The target is antibiotic biosynthesis monooxygenase from Pseudoroseomonas.

Target sequence: MLHVIAEFTARPGQEEALRQALEEVLAPTRAEDGCHEYTLLGDAARPGHLILRETWRDDAALDAHFGQPHMKRLIARFDALLAAPPAIHRLRELG

Starting nanobody, numbered sequentially along the chain: QVQLQESGGGLVQAGGSLRLSCAASGTRFLFNAMGWYRQAPGKERELVASIRNNGNTNYADSVKGRFTISRDNAKNTVYLQMNSLKPEDTAVYYCAVGFAFGRFRPENALYWGQGTQVTVSS

Backbone model:
């Protein structure tokens, strides 16, 4: 199992738009082969800081995810929505 | 609109050098990785070299020690210095931008350049 934490920081004034854009990919991503978890979380201390908590079967499933049309459409919007590039962490369970 | 413009291709004798450039426009910043792929006639498009925002590089085994990828973030430009060229390096070279979270693969590319021909004569 591959675990992922993806962090997004909205541009000022784009917080709700970023939330909606991320929400739009939840259902199609959860339907992908090899997606086991795809959960959007809000940082309670920083309203424009959003996090996706993800679990994938393997690296190949995650690689295929980035090629999906819904993901390409989302990523194309990042210049307008994000203050900085996303931070994406690929993780293994240790405990 | 994000656009990628390759330059620097051409005809060169074996043992020679070329420097490819790929300038990106239409974006405030590039995501994760930029790189070069190549496609020879009758073959699949293959990764040549990639460079991430943090400067980490990756090379195909067939080009290690001969090719060097670099980037100039101020110009939104990536470069491929190709030394000791061989006839086997003959291909169309494509610049790509990927949101790579692991391997940098053609199906994960967000944007592609138009390609530039590199021909290495024996």
């Amino acid at each position: 199992m591959l675990h992922v934490i993806a962090e997004f920081t909205a541009r000022p004034g784009q917080e709700e738009a970023l939330r909606q854009a991320l929400e739009e990919v939840l259902a199609p991503t959860r339907a992908e082969d090899g997606c086991h978890e795809y959960t959007l979380l809000g940082d309670a201390a920083r309203p424009g800081h959003l996090i996706l908590r993800e679990t994938w079967r393997d690296d190949a499933a995650l690689d295929a995810h980035f090629g999906q049309p819904h993901m390409k459409r989302l990523i194309a919007r990042f210049d307008a929505l994000l203050a900085a590039p996303p931070a994406i962490h690929r993780l293994r369970e240790l405990g | 609109q994000v656009q990628l413009q390759e330059s620097g291709g051409g005809l060169v004798q074996a043992g020679g050098s070329l420097r490819l450039s790929c300038a990106a426009s239409g974006t405030r910043f590039l995501f994760n990785a930029m790189g070069w792929y190549r496609q020879a006639p009758g073959k699949e498009r293959e990764l040549v070299a990639s460079i991430r925002n943090n400067g980490n590089t990756n090379y195909a085994d067939s080009v290690k020690g001969r090719f060097t990828i670099s980037r100039d973030n101020a110009k939104n430009t990536v470069y491929l210095q190709m030394n000791s060229l061989k006839p086997e390096d003959t291909a169309v070279y494509y610049c790509a931008v990927g949101f790579a979270f692991g391997r940098f693969r053609p199906e994960n590319a967000l944007y592609w350049g138009q390609g530039t021909q590199v021909t290495v004569s024996s």

All structures and binding outcomes described here are computer predictions, and none has been measured.

Round 1 combines F29N+T57A+R103S, one change in each CDR. With these in place, predicted binding is weaker than for the starting sequence, which remains the working design. The binder gives up an aromatic ring, a hydroxyl and a positive charge. Neither version can be placed reliably on the target, so no particular contact accounts for the loss.

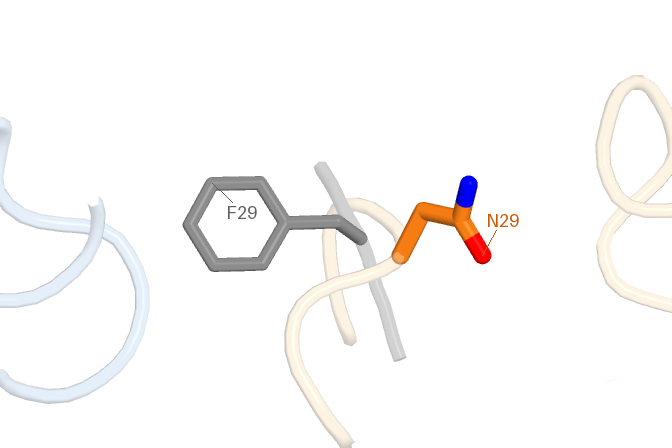
F29N, with the old binder laid onto the new pose and no target residue near enough to draw; close-ups show old side chains in gray, new ones in orange and target residues in blue. Dashes in these pictures mark polar contacts in a single prediction; only those that persist from model to model count as bonds in the text.

In round 2, the G26F+R105H variant's engagement with the target likely fades. A bulky ring replaces a flexible glycine in CDR1, and a mostly neutral histidine replaces an arginine in CDR3. The binder's position stays uncertain, leaving the cause open.

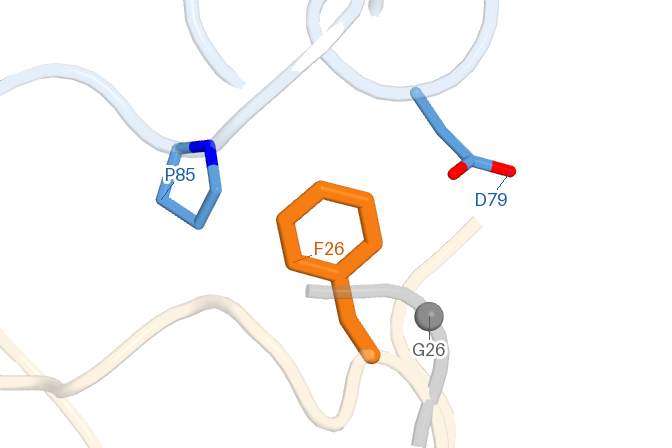
G26F near target Asp79 and Pro85, with the old binder laid onto the new pose.

The predicted outcome of R28T+L110A, in round 3, is a loss of binding. Both changes shorten side chains, removing a charge from CDR1 and hydrophobic surface from CDR3, but there is no dependable interface in which to separate their effects.

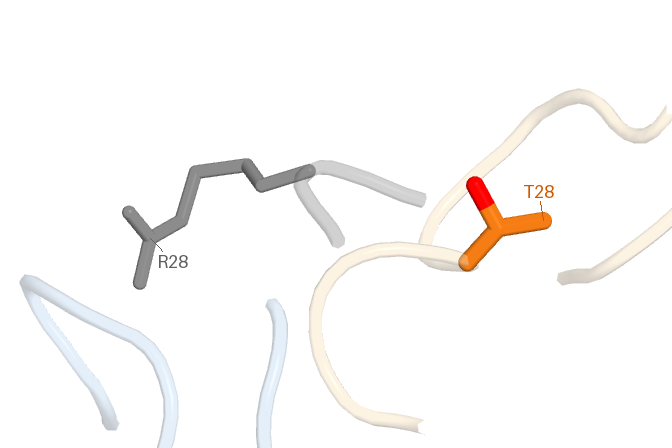
R28T, with the old binder laid onto the new pose and no target residue within drawing range.

Round 4 introduces F101L+G102D, which presumably makes the binder inferior to the working design in binding the target. These neighboring CDR3 positions lose a ring and gain an acid, respectively. How the loop meets the target remains unresolved.

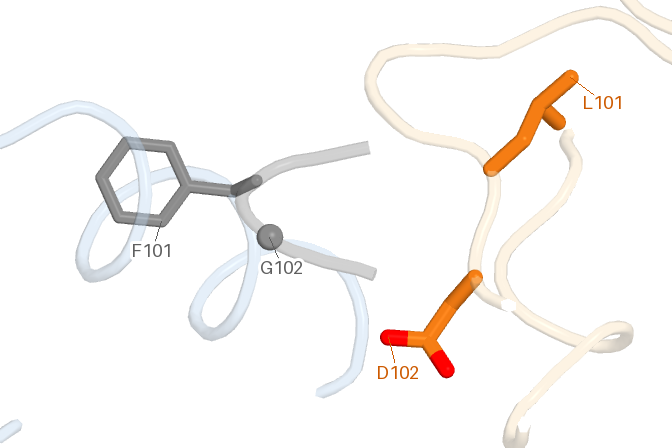
F101L and G102D, with the old binder laid onto the new pose and no target residue close enough to show.

In round 5, the complex formed with the binder bearing T27R+F101L is likely looser than with the working design. Leu101 now accompanies a new positive charge in CDR1, again without a settled binding mode. It is common to two unfavorable variants, but neither isolates it.

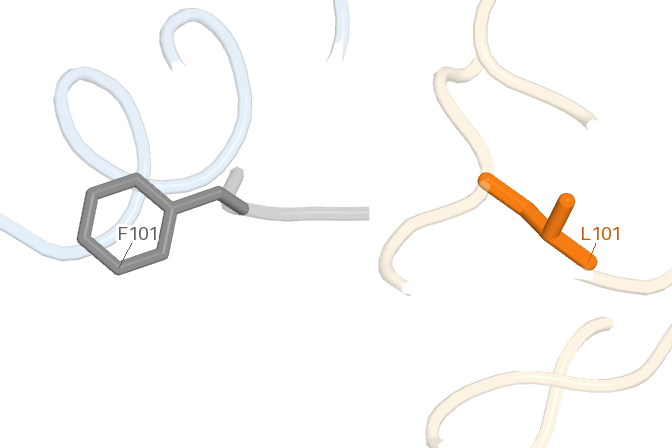
F101L, with the old binder laid onto the new pose and no nearby target residue to draw.

Round 6 tests G102D alone, and binding is expected to decrease relative to the working design. Aspartate adds negative charge and restricts a CDR3 backbone that glycine leaves flexible. Either could matter, but the placement is too uncertain to tell.

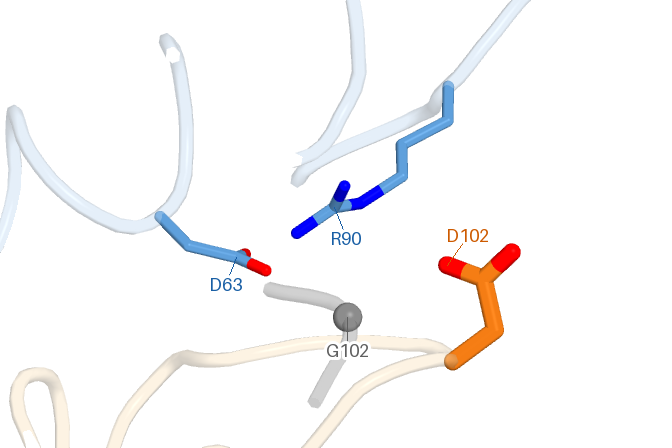
G102D with target Asp63 and Arg90.

With R28W+F29W+F31I in place in round 7, predicted binding is weaker than for the working design. CDR1 becomes more hydrophobic and loses its arginine, yet still finds no well-defined site on the target. The starting sequence is kept.

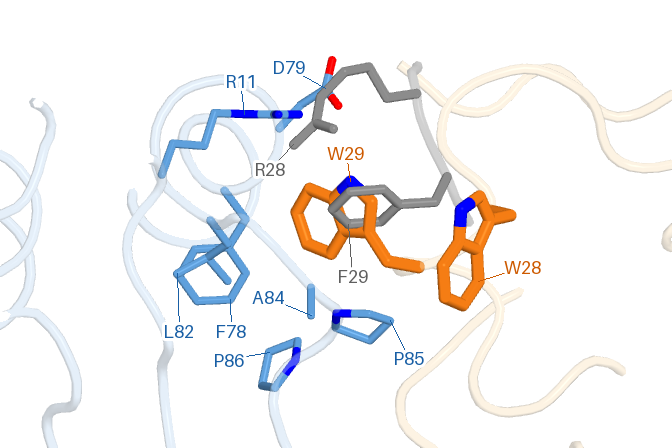
R28W and F29W with target residues including Arg11, Phe78, Asp79, Leu82 and Pro85.

In round 8, the G26K+G102A variant's engagement with the target likely intensifies greatly, and it becomes the working design. The binder now takes up a defined position. Its Ala102, in CDR3, rests against target Asp59 and forms a backbone hydrogen bond to target Asp63, while its Lys26, in CDR1, only grazes target Asp79. A methyl group may steady the loop without bringing a negative charge toward these acids, which would also fit the result for G102D. The contacts point toward Ala102, although the two changes are not tested separately.

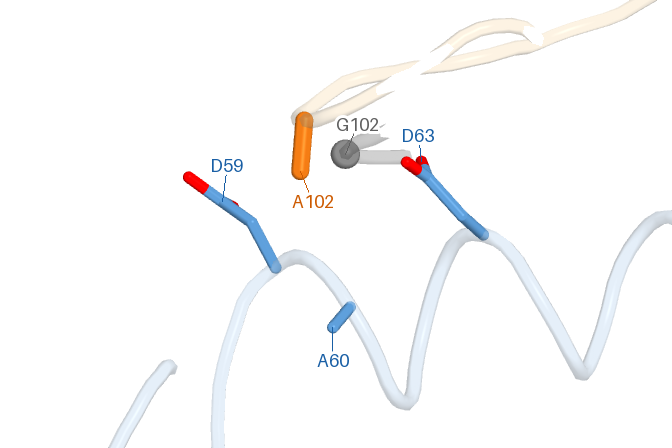
G102A with target Asp59, Ala60 and Asp63, the old binder laid onto the new pose.

The predicted outcome of K26G+N32Y+R103S, in round 9, is a large gain in binding. Restoring the binder's Gly26 gives up only the glancing contact with target Asp79. In CDR1, Tyr32 packs against target Ile75 and hydrogen-bonds to its backbone, where Asn32 had no lasting contact. In CDR3, Ser103 keeps the backbone hydrogen bond that Arg103 made to target Asp63 and adds one through its hydroxyl, a good partner for a carboxylate.

The binder also shifts. Its Phe31 settles against target Asp79, Leu82 and Ala84, its Arg28 releases the backbones of target Asp79 and Leu82, and its Phe29 leaves target Phe78. No single change can be credited, and R103S also belonged to the unfavorable set in round 1. The working design now carries Tyr32, Ala102 and Ser103.

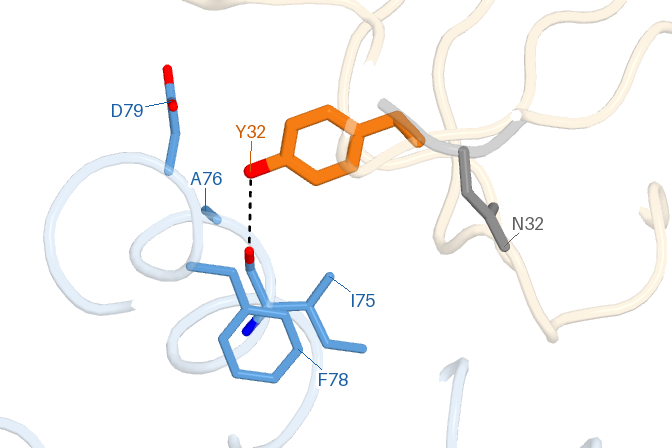
N32Y with target Ile75, Ala76, Phe78 and Asp79, the old binder laid onto the new pose.

Round 10 introduces T27Y+N108I, which presumably makes the binder far inferior to the working design in binding the target. Binder Thr27 hydrogen-bonds to target Asp79, whereas the larger tyrosine only brushes it. Binder Asn108 hydrogen-bonds to target Asp63 and the backbone of target Gly67, whereas isoleucine can only lie against them. The binder moves, losing the salt bridge from its Arg105 to target Asp63 and the packing of its Phe31 and Phe99 on target Leu82 and Pro86, respectively. Compact polar groups appear to suit these acidic sites better than bulk does.

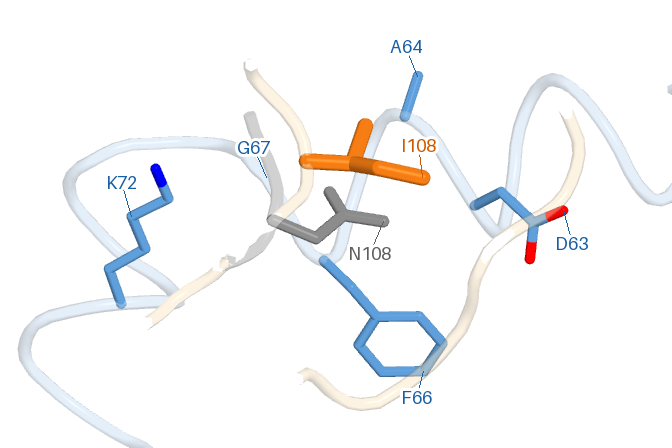
N108I with target Asp63, Ala64, Phe66, Gly67 and Lys72.

In round 11, the complex formed with the binder bearing L30M+Y32H+A109E is likely looser than with the working design. Binder Met30 covers target Pro85 as leucine does, and binder Glu109 keeps alanine's backbone hydrogen bond to target Lys72 without gaining a salt bridge. The shorter His32 loses tyrosine's packing and hydrogen bond at target Ile75, and binder Asn108 lets go of target Gly67. The loss at position 32 is a plausible cause, though it is not isolated.

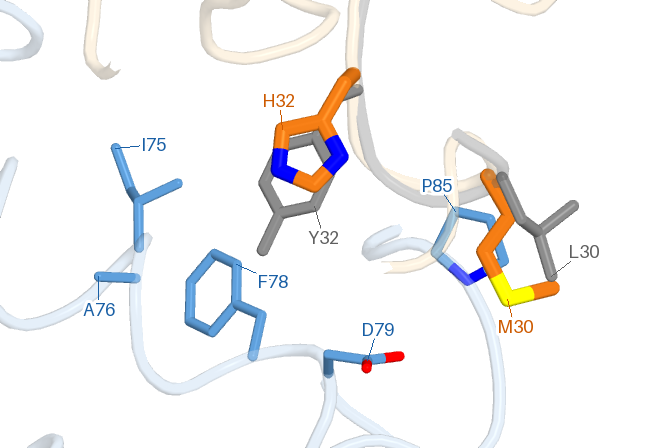
Y32H and L30M with target Ile75, Ala76, Phe78, Asp79 and Pro85.

Round 12 tests F99D alone, and binding is expected to decrease sharply relative to the working design. The binder's Phe99, in CDR3, spans a hydrophobic patch formed by the target's helical Phe66, Ile75 and Phe78, its loop residue Pro86 and its strand residue Ile88. Aspartate reaches only Phe66 and Ile75. It probably both leaves the patch underfilled and pays a penalty for placing a charge in nonpolar surroundings.

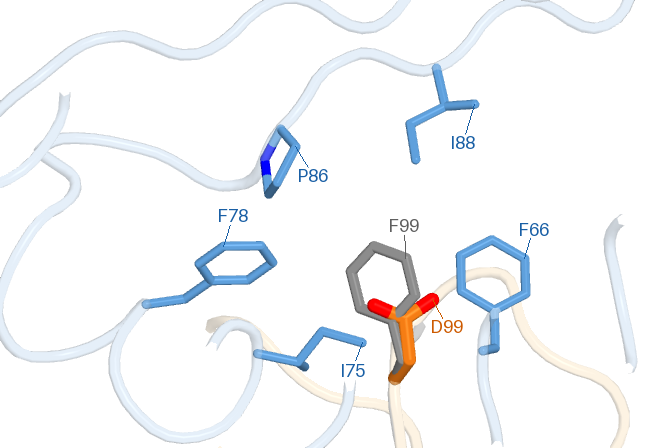
F99D with target Phe66, Ile75, Phe78, Pro86 and Ile88.

With N53Y+F101Y+R105N in place in round 13, predicted binding is much weaker than for the working design. In CDR2, Tyr53 loses the faint contact of Asn53 with target Pro85. In CDR3, Asn105 scarcely meets target Asp63, with which arginine forms a salt bridge.

Binder Tyr101, however, extends phenylalanine's packing on target Ile88 to Phe66 and Pro86, and hydrogen-bonds to the Pro86 backbone and, through its own backbone, to target Arg90. Binder Arg28 also gains a bond to the target Asp79 backbone, and binder Phe31 reaches target Pro86. The lost salt bridge may outweigh these additions, but the grouped changes leave that unproven.

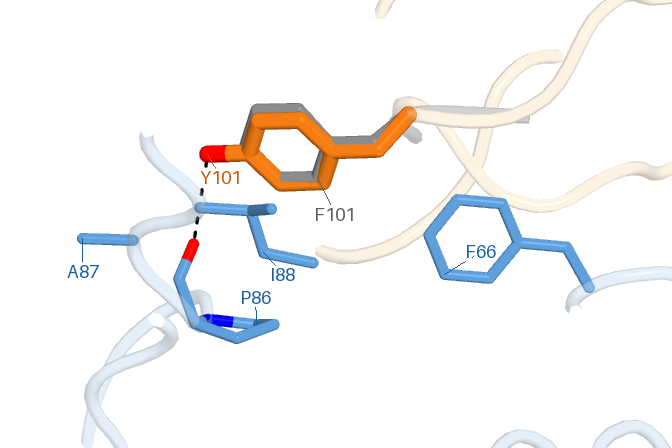
F101Y with target Phe66, Pro86, Ala87 and Ile88.

In round 14, the F101L+L110R variant's engagement with the target likely fades markedly. In the working design, binder Phe101 lies on target Ile88, and binder Leu110 lies on target Lys72 and Ile75. The variant cannot be positioned with any certainty. Arg110 would bring a positive charge beside that lysine, and Leu101 offers less surface than a ring, so either change may contribute.

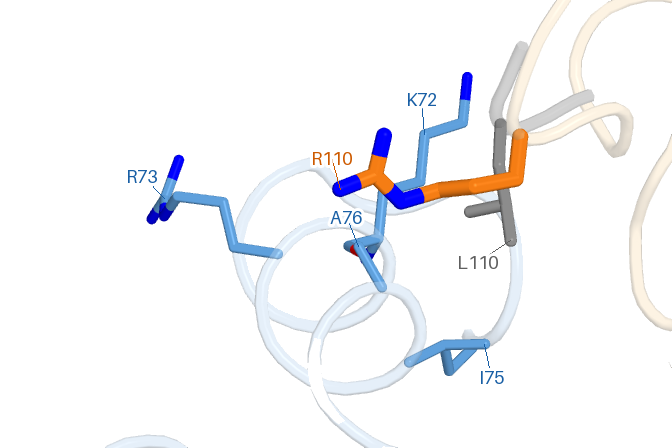
L110R with target Lys72, Arg73, Ile75 and Ala76, the variant laid onto the earlier design's pose.

The predicted outcome of L110M, in round 15, is a gain in binding, and Met110 joins the working design. Methionine keeps leucine's packing on target Lys72 and Ile75 and also reaches target Ala76. Its long, flexible, uncharged chain seems to follow this helix more closely, without the repulsion arginine could bring. Binder Asn108 loses its hydrogen bond to the target Gly67 backbone, which suggests that this bond is dispensable.

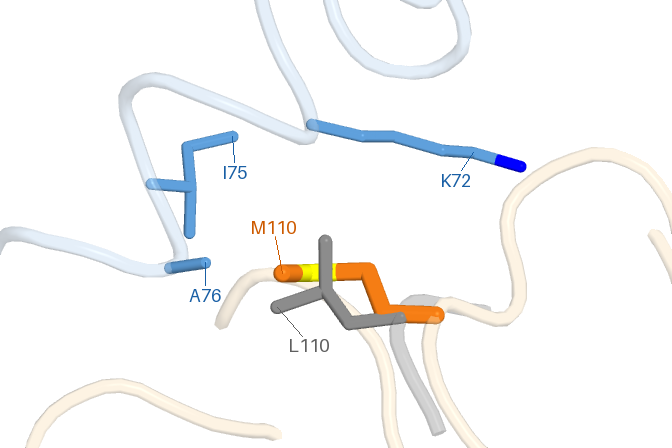
L110M with target Lys72, Ile75 and Ala76.

Round 16 introduces A109D, which presumably makes the binder far inferior to the working design in binding the target. Binder Ala109 hydrogen-bonds to target Lys72 through its backbone, and with aspartate the complex no longer has a reliable arrangement. An acid might seem a natural partner for lysine, but this contact does not use the side chain. Because Glu109 preserved the bond in round 11, charge alone is an incomplete explanation. Aspartate's carboxylate, held closer to the backbone, may distort the loop.

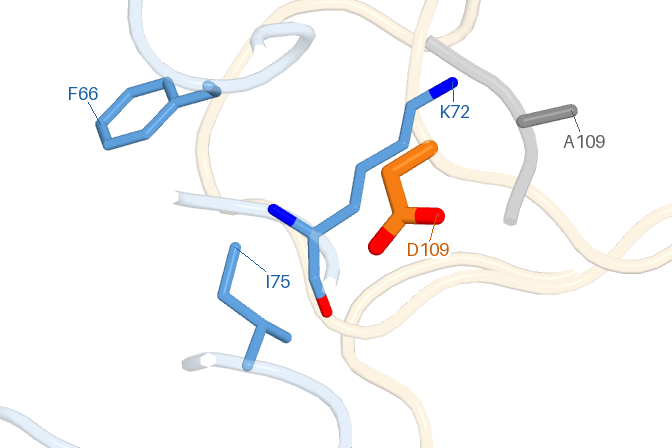
A109D with target Phe66, Lys72 and Ile75, the variant laid onto the earlier design's pose.

In round 17, the complex formed with the binder bearing S103D+E107L is likely much looser than with the working design. Binder Asp103 loses serine's hydrogen bonds to target Asp63, plausibly because the acids repel, and binder Leu107 loses glutamate's backbone bond to target Lys72. Binder Asn108 also releases target Asp63. New bonds from binder Arg28 to the backbones of target Asp79 and Leu82 apparently do not compensate for the weakened CDR3 contacts.

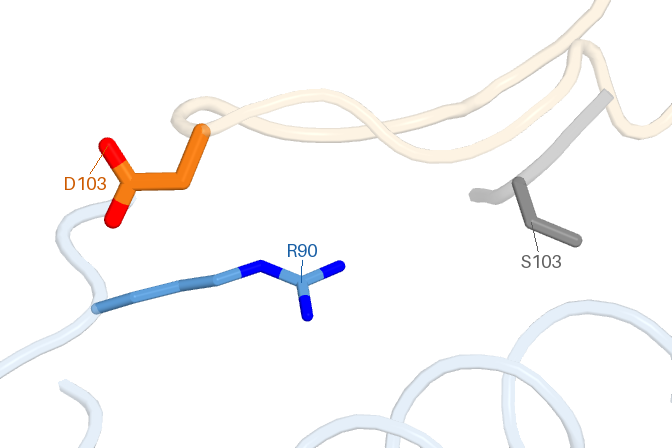
S103D with target Arg90, the old binder laid onto the new pose.

Round 18 tests R28H+S103A+E107H, and binding is expected to decrease steeply relative to the working design. Binder His28 avoids arginine's proximity to the like-charged target Arg11, but forfeits its salt bridge and backbone hydrogen bond to target Asp79. Binder Ala103, lacking a hydroxyl, holds target Asp63 by the backbone alone. Binder His107 keeps the bond to target Lys72, adds one to the target Ala64 backbone and packs against target Gly67.

Elsewhere in the binder, Phe31 gains target Pro86 and Asn108 regains target Gly67, while Thr27 loses target Asp79 and Phe101 loses target Phe66. The weakened hold on both target aspartates is a likely explanation, though no change is isolated.

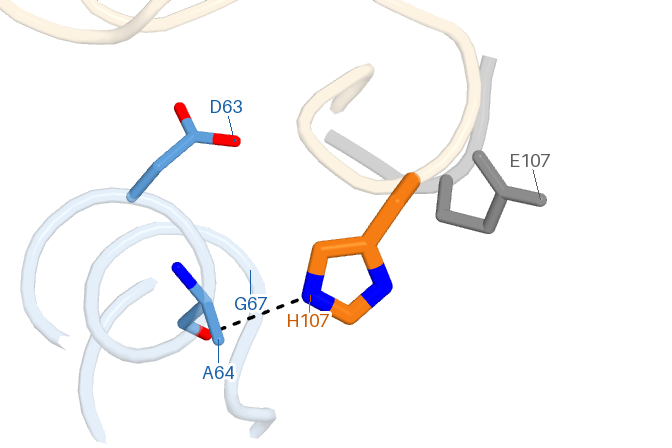
E107H with target Asp63, Ala64 and Gly67.

The best design overall comes from round 15 and differs from the start by N32Y+G102A+R103S+L110M. It has a confidently modelled interface and far stronger predicted binding.

Final sequence: QVQLQESGGGLVQAGGSLRLSCAASGTRFLFYAMGWYRQAPGKERELVASIRNNGNTNYADSVKGRFTISRDNAKNTVYLQMNSLKPEDTAVYYCAVGFAFASFRPENAMYWGQGTQVTVSS

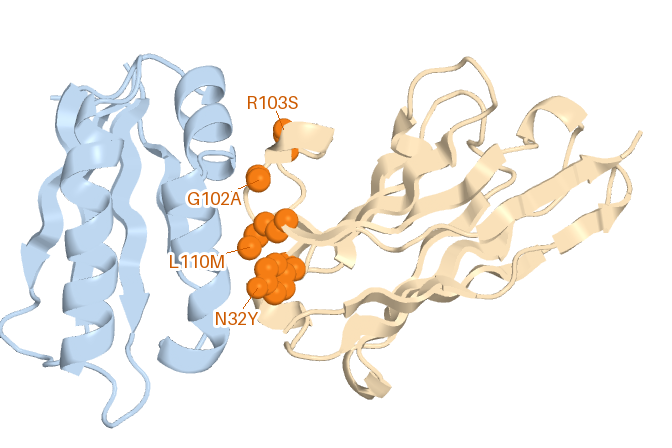
The whole final complex, with the target in pale blue, the binder in pale orange and the side chains that differ from the start as orange spheres.

Against this target, the predictions favor a hydrophobic center held between polar contacts to two aspartates. At the center, binder Phe99 fills the patch around target Phe66, Ile75, Phe78, Pro86 and Ile88. Binder Phe101 and the small Ala102 help cover target Phe66, while binder Leu30 and Phe31 extend the nonpolar contact to the target loop around Pro85. Binder position 110 favors a flexible hydrophobe, with methionine preferred to leucine along target Lys72, Ile75 and Ala76. Tyrosine is worth keeping at binder position 32, although it is not among the steady contacts in the final model.

Target Asp63 is best served by hydrogen-bond donors and a positive charge, supplied by binder Ser103, Asn108 and Arg105. Target Asp79 is matched similarly by binder Thr27 and Arg28. Target Lys72 is held by the binder's backbone at positions 107 and 109, so loop shape probably matters more there than an opposite charge.

The predictions disfavor aspartate at binder positions 99, 102 and 109, each tested alone. With less certainty, because the changes came in groups, they also disfavor an acid at 103, leucine at 101, arginine at 110, and trading the polar partners of either target aspartate for extra contacts elsewhere.